The target is a bacterial DUF2383 domain-containing protein, possibly just one domain of it, and the binder is a nanobody.

Target sequence: MPSSREDVKTRIDAIEESYEFFLAYAAQGLTSDQGSKSGGQLRGFLSKTETALDGLRSAFDSLVAEESLKPSDTWSDVLEVLERDASATLATVRLVSVQEGISSQLIDNLNANIHFRALLTDLFLMDELIGA

Starting nanobody: QVQLVESGGGLVQAGGSLRLSCAASGLTFSKYNVGWFRQAPGKEREFVAAITILGRLKYADSVKGRFTISRDNSKNTQYLQMNSLKPEDTAVYYCAASGVSLRLNVVFETYWGQGTQVTVSS

In silico complex, binder last:
């Protein structure tokens, strides 16, 4: 069974890798994800992002418990912020995912979305705090 | 035009150390996933280490605890410090940079250096 640390790291990796793909896709100037190889991969990364975000707070709660991270109420307070940012990002990603065509401009707007940016900042902080 | 230039390879005895360097021109390493791959004779090119765009460090299991990747943004250079070298570390080492994860099979371009030979004798 993967540890909670492995689960959290896997989720952070997935979000990071998806964000990097989104940056590259946004730079392509495509009017739609249909009819290109990168467009074919885009929806896979959107799905990977959704999967990584779903239950993200619970994965962190388990890590805090398993490793006895202290102070526990300070961790809980920050994880509430993470949960709000993750939930808002998930809603936005889902809205993008249901569009019939996904342009490079739409993904550029997703990349600039305030909730997505906040989530990435949260994850940078968390990744540093939990270490290797 | 993007160029990645490796240096620091050579012959070293088992248990020894080497430090590889890779200097970039035509791109800014801090805006890319950067890392190292290696290829031994008769084997596929394999991942060694990376620094992600988000600044996270990743290592292949076979090198964890022995190799350290680092980056000096002011010199636009990345480094691979290789300690406790073993004969199985013998390979051509390649510097790489990509706008996407170096471990993803995607359509976006990965930039490669020409490689530097590392030979570890017993």
């Amino acid at each position: 069974m993967p540890s909670s640390r492995e689960d959290v790291k896997t989720r952070i990796d997935a979000i990071e890798e998806s964000y990097e793909f989104f940056l590259a896709y946004a730079a392509q100037g495509l009017t739609s994800d249909q009819g290109s190889k990168s467009g074919g991969q885009l929806r896979g990364f959107l799905s990977k992002t959704e999967t990584a975000l779903d239950g993200l707070r619970s994965a962190f709660d388990s890590l805090v418990a398993e490793e006895s991270l202290k102070p526990s109420d300070t961790w809980s307070d920050v994880l509430e912020v993470l949960e709000r940012d993750a939930s808002a990002t998930l809603a936005t990603v889902r809205l993008v995912s249901v569009q019939e065509g996904i342009s490079s401009q739409l993904i550029d707007n997703l990349n600039a979305n305030i909730h997505f940016r906040a989530l990435l900042t949260d994850l940078f902080l968390m990744d540093e705090l939990i270490g290797a | 035009q993007v160029q990645l230039v490796e240096s620091g390879g050579g012959l070293v005895q088992a248990g020894g150390s080497l430090r590889l360097s890779c200097a970039a021109s035509g791109l800014t390493f801090s805006k890319y996933n950067v890392g190292w791959f290696r290829q031994a004779p008769g084997k596929e090119r394999e991942f060694v280490a990376a620094i992600t765009i988000l600044g996270r460090l990743k290592y292949a299991d076979s090198v964890k605890g022995r190799f350290t990747i680092s980056r000096d943004n002011s010199k636009n250079t990345q480094y691979l410090q290789m300690n406790s070298l073993k004969p199985e570390d013998t390979a051509v080492y390649y510097c790489a940079a990509s706008g996407v994860s170096l471990r993803l099979n995607v359509v976006f371009e990965t930039y490669w250096g020409q490689g530097t030979q590392v030979t570890v004798s017993s």

Numbering runs sequentially along each chain, with no antibody scheme. The site is helical: an acidic stretch (target D13, E16, E17, E20 and D127) faced mainly CDR2, while a more hydrophobic patch around target F21, A24 and F45 faced CDR3. Nothing was measured in the lab; both the structures and the effects on binding were computed. Each mutant was compared with the template, the best design up to that point.

## Mutant 1: L54→F

In CDR2, L54→F replaced a leucine lying against target E16 and F124. The mutant was predicted to bind much more tightly and became the template. F54 kept both contacts and reached target Y19 and E20, while binder S101 gained a hydrogen bond to target E17. The larger ring probably filled the space by the two target aromatics better.

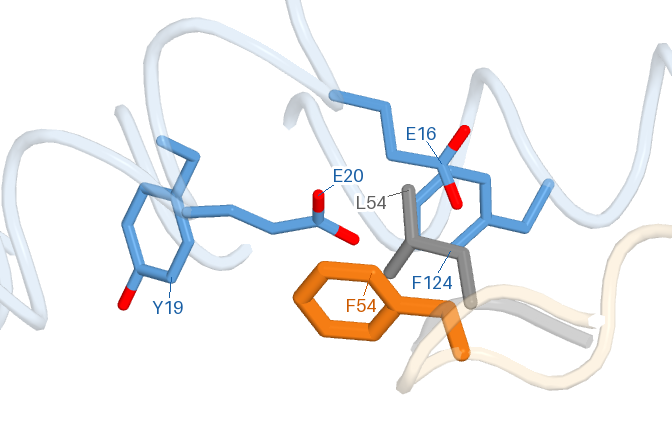
L54→F with target E16, Y19, E20 and F124; old side chains are gray, new ones orange and target residues blue. These views use one predicted model apiece and draw its polar contacts as dashes; the discussion ignores those that don't recur across predictions.

## Mutant 2: R56→Y and F108→W

R56→Y removed a CDR2 arginine that formed salt bridges with target D13, E16 and D127. F108→W enlarged a CDR3 ring resting on target F21, A24, Q28 and S38. Predicted binding was greatly reduced, and the template stayed. No reliable complex emerged; lost charge pairing or excess bulk could have been responsible.

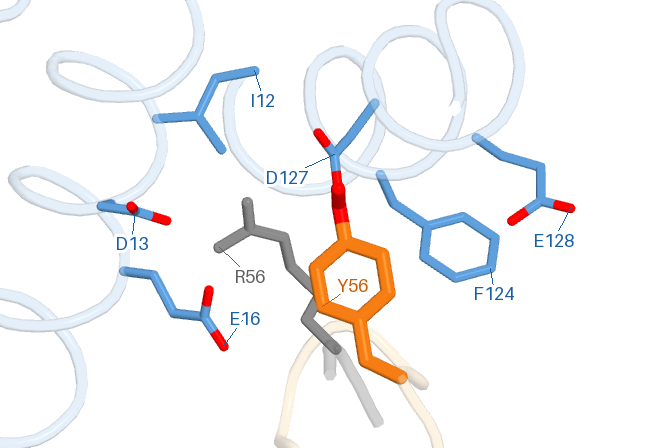
R56→Y with target D13, E16, F124 and D127.

## Mutant 3: F54→I and F108→Y

F54→I removed the ring beside target Y19 and F124, and F108→Y added a hydroxyl near target F21 and A24. The pair was predicted to bind far more weakly and was dropped. The binder's placement became uncertain. Isoleucine may have covered too little surface, or the hydroxyl may have fitted poorly.

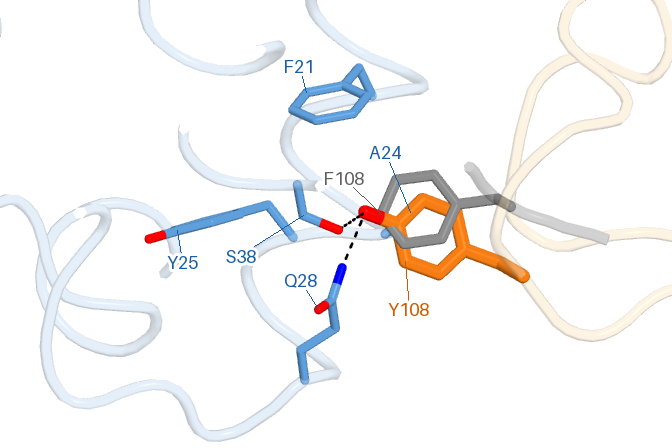
F108→Y with target F21, A24, Y25, Q28 and S38.

## Mutant 4: N33→D

N33→D put a charge on the CDR1 residue that hydrogen-bonded to target E20. Predicted binding fell sharply, so the template was retained. There was no dependable model to inspect, but in this background a carboxylate facing E20 plausibly traded a hydrogen bond for repulsion.

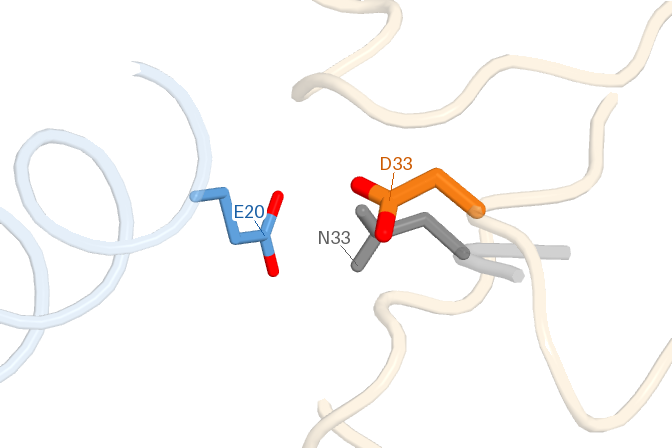
N33→D with target E20.

## Mutant 5: R56→K and V106→D

R56→K kept the positive charge facing target D13, E16 and D127, while V106→D altered a CDR3 valine nestled against target F21, Q41 and F45. This mutant was predicted to bind much more weakly and was set aside. K56 still paired with E16 and D127 but missed D13, and binder T52 and K58 lost their bonds to E16. D106 made only a backbone hydrogen bond to target K37, suggesting that a charge did not suit the aromatic patch, although either substitution could have hurt.

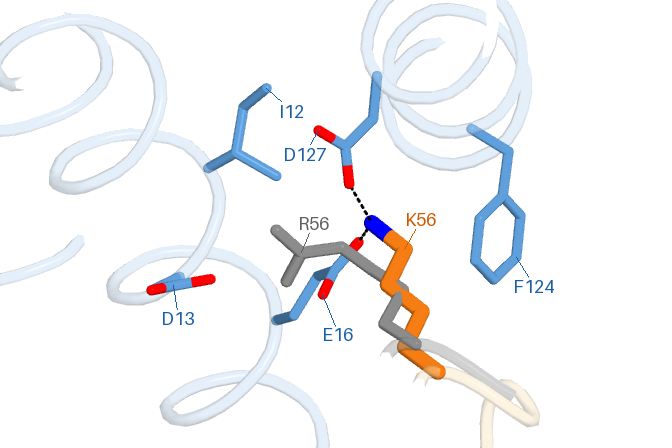
R56→K with target D13, E16, F124 and D127.

## Mutant 6: T52→I and K58→S

Both positions lie in CDR2: T52→I removed a hydroxyl bonded to target E16, and K58→S removed a lysine paired with target D13, E16 and E17. The result was a large drop in predicted binding, and neither was kept. No trustworthy arrangement was found, perhaps because the acidic stretch had lost two partners at once.

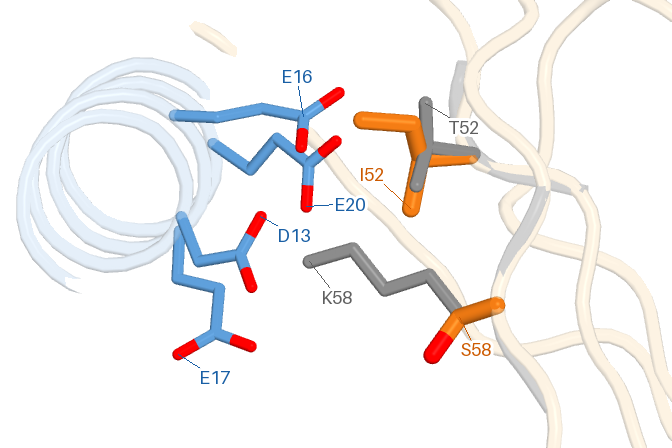
T52→I and K58→S, overlaid on the template's pose, with target D13, E16, E17 and E20.

## Mutant 7: I53→H and F108→M

I53→H changed a CDR2 residue that only grazed target E20, and F108→M replaced the ring on target F21 and A24 with a flexible chain. Predicted binding was strongly reduced, leaving the template in place. Without a well-defined complex, this mutant alone could not show which substitution mattered.

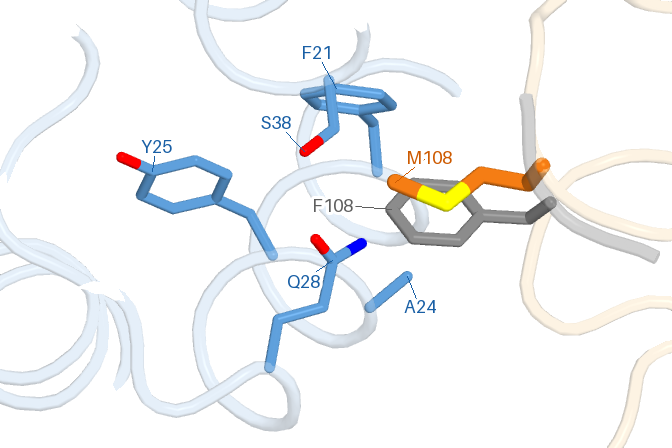
F108→M with target F21, A24, Y25, Q28 and S38.

## Mutant 8: R56→A and V107→I

R56→A stripped out the arginine's salt bridges. V107→I enlarged a CDR3 residue that touched target K37 and S38 and bonded to Q41 through its backbone. The combination was predicted to bind far more weakly and went no further. It did not dock convincingly; losing the charge seems the likelier cause, though the added methyl group was not tested separately.

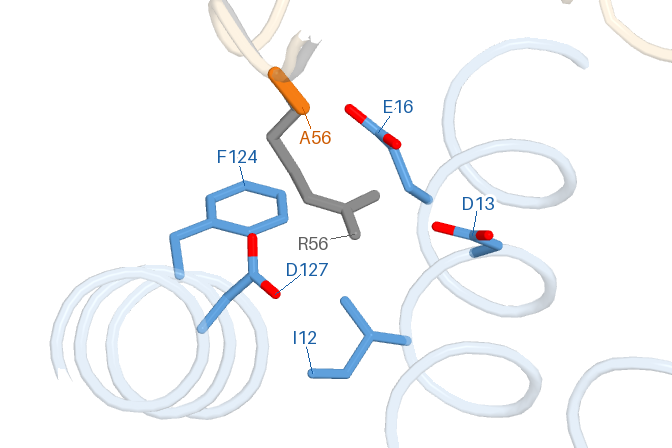
R56→A, overlaid on the template's pose, with target D13, E16, F124 and D127.

## Mutant 9: F108→M

Here F108→M was made alone, at the ring contacting target F21, A24, Q28 and S38. Predicted binding was reduced, and F108 stayed. Methionine found no consistent contact, and binder S101 lost its backbone bond to target E20, although binder V100 now packed against target F21. A flat, rigid ring probably seats this loop better. The milder loss than in mutant 7 suggested that H53 had done additional harm there.

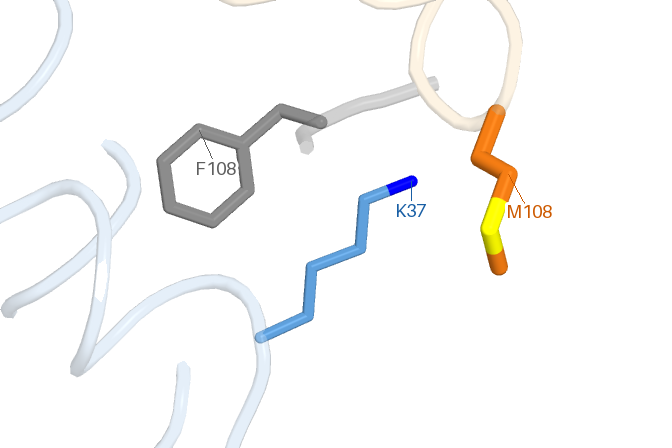
F108→M, with the template overlaid on the mutant's pose, and target K37.

## Mutant 10: T52→G and V100→G

T52→G removed the side chain bonded to target E16, and V100→G removed a CDR3 side chain that brushed target E20, F21 and A24. The mutant was predicted to bind more weakly and was not adopted. G52 only skimmed E16 and E20, G100 made no stable contact, and despite a few gains nearby, binder K58 lost its salt bridge to target D13. The glycines may have both cost contacts and loosened the loops.

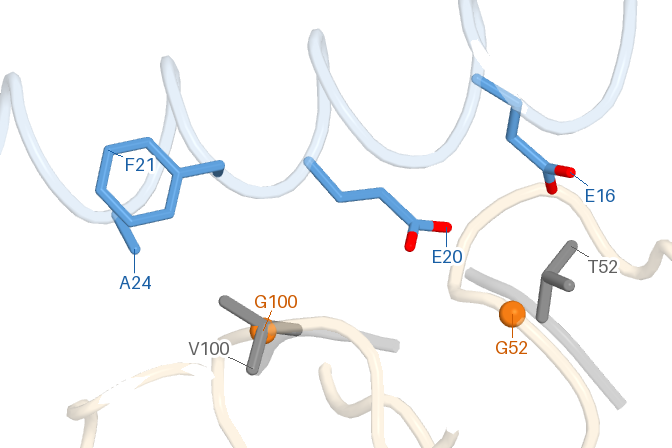
T52→G and V100→G with target E16, E20, F21 and A24.

## Mutant 11: N33→D and L104→S

N33→D again changed the hydrogen-bonding partner of target E20, now alongside L104→S, at a CDR3 leucine lying on target E17 and F45. Predicted binding was improved, and this became the template. S104 hydrogen-bonded to E17 as binder S101 gave up that bond, and the backbone of binder I53 bonded to E20. D33 still sat near the like-charged E20. Since N33→D alone had fared badly, serine apparently compensated, perhaps by suiting E17 better than leucine did, but the contacts do not fully explain the reversal.

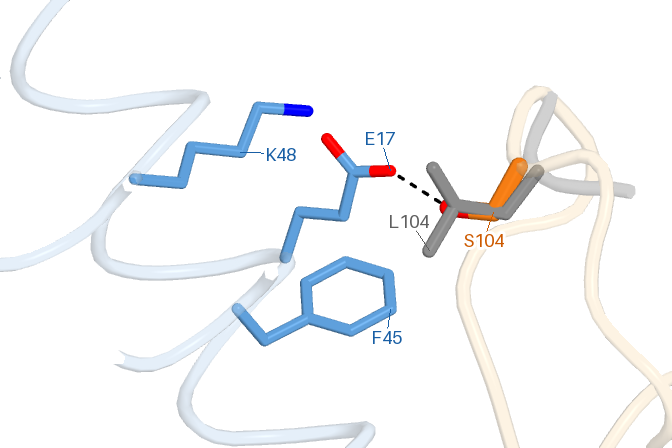
L104→S with target E17, F45 and K48.

## Mutant 12: V106→P

V106→P placed a proline where valine met target F21, Q41 and F45. Predicted binding dropped steeply, and the template was kept. The complex was poorly defined. Proline restricts the backbone and may have distorted a stretch in which binder N105 and V107 both made backbone bonds to target Q41.

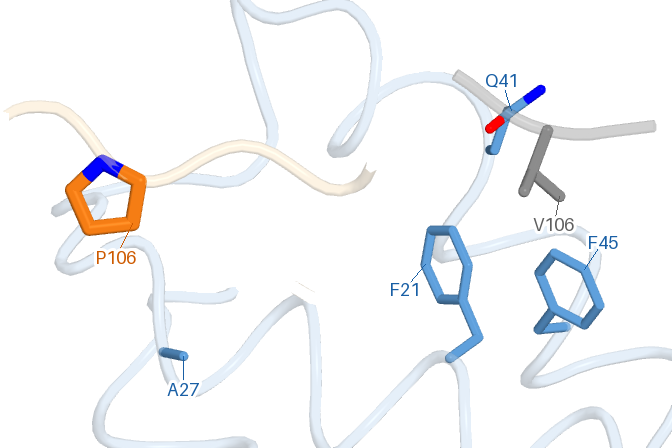
V106→P, overlaid on the template's pose, with target F21, Q41 and F45.

## Mutant 13: I53→H and F54→Y

I53→H changed a residue that now packed against target E20 and bonded to it through the backbone. F54→Y added a hydroxyl to the ring on target E16, Y19 and F124. This pair was predicted to bind much more weakly and was discarded. No credible binding mode remained; the hydroxyl may not have fitted, but histidine, also present in mutant 7, was equally suspect.

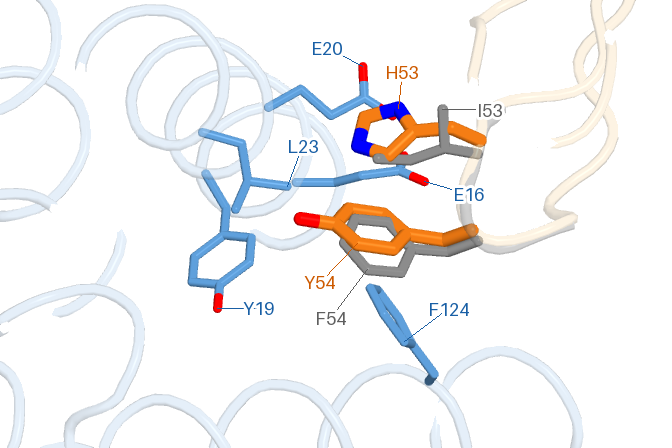
I53→H and F54→Y, overlaid on the template's pose, with target E16, Y19, E20, L23 and F124.

## Mutant 14: G99→R and V106→T

In CDR3, G99→R replaced a glycine at the fringe of target E20, and V106→T swapped a methyl for a hydroxyl against target F21, Q41 and F45. The mutant was predicted to bind more tightly and took over as template. T106, shaped much like valine, stayed on F21 and F45 but no longer packed on Q41, while R99 scarcely reached E20. These contacts do not explain the gain. Added positive charge near an acidic surface may have helped, but neither substitution was isolated.

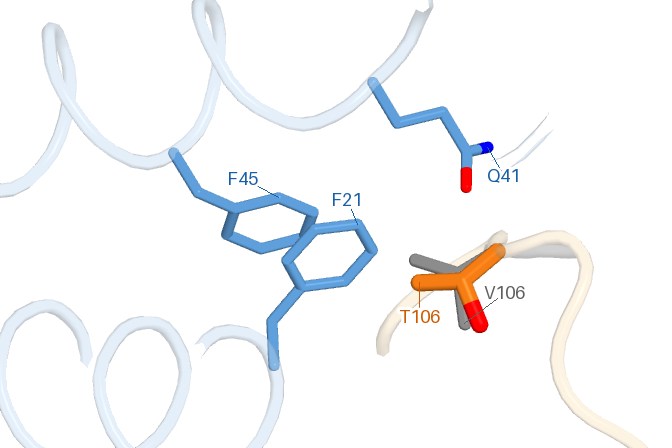
V106→T with target F21, Q41 and F45.

## Mutant 15: R56→N and S104→T

R56→N neutralized the partner of target D13, E16 and D127, and S104→T enlarged a serine by then only lightly touching target E17 and F45. Predicted binding was heavily reduced, so the template stood. N56 managed just a hydrogen bond to E16, binder T52 and K58 lost their bonds to E16, and T104 merely grazed E17. New CDR3 contacts with target Q41 apparently could not offset the disrupted CDR2 network.

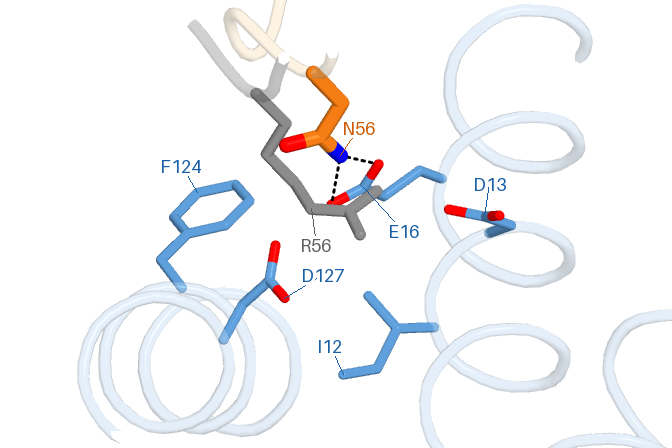
R56→N with target D13, E16, F124 and D127.

## What the target wants

The best design was mutant 14, carrying N33→D, L54→F, G99→R, L104→S and V106→T. It had a confidently modelled interface and was predicted to bind much more tightly than the starting nanobody.

Final nanobody: QVQLVESGGGLVQAGGSLRLSCAASGLTFSKYDVGWFRQAPGKEREFVAAITIFGRLKYADSVKGRFTISRDNSKNTQYLQMNSLKPEDTAVYYCAASRVSLRSNTVFETYWGQGTQVTVSS

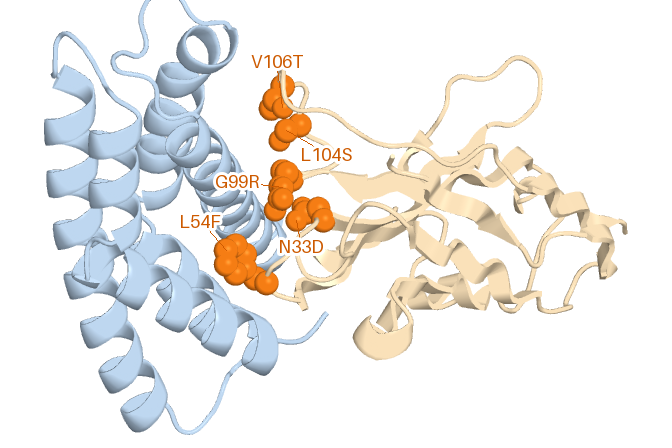
The final complex, with the target pale blue, the binder pale orange and side chains that differ from the start as orange spheres.

At the target's acidic stretch, the predictions favor positive charges and hydrogen-bond donors: binder R56 spanning target D13, E16 and D127, supported by binder K58 and T52. Every mutant that changed one of these three lost ground, even with lysine at 56, though each carried a second substitution.

They also favor phenylalanine at binder 54, against target Y19 and F124, and at binder 108, against target F21 and A24; single substitutions support both. Binder 106 suits a small branched side chain, valine or threonine, over target F21 and F45, with the neighboring backbone free to bond to target Q41. S104 and R99 were favored only as parts of pairs.

The predictions argue against proline at binder 106, methionine at 108, and aspartate at 33 without S104. On the weaker evidence of double mutants, they also disfavor aspartate at 106, histidine at 53, and tyrosine or larger rings in place of either phenylalanine.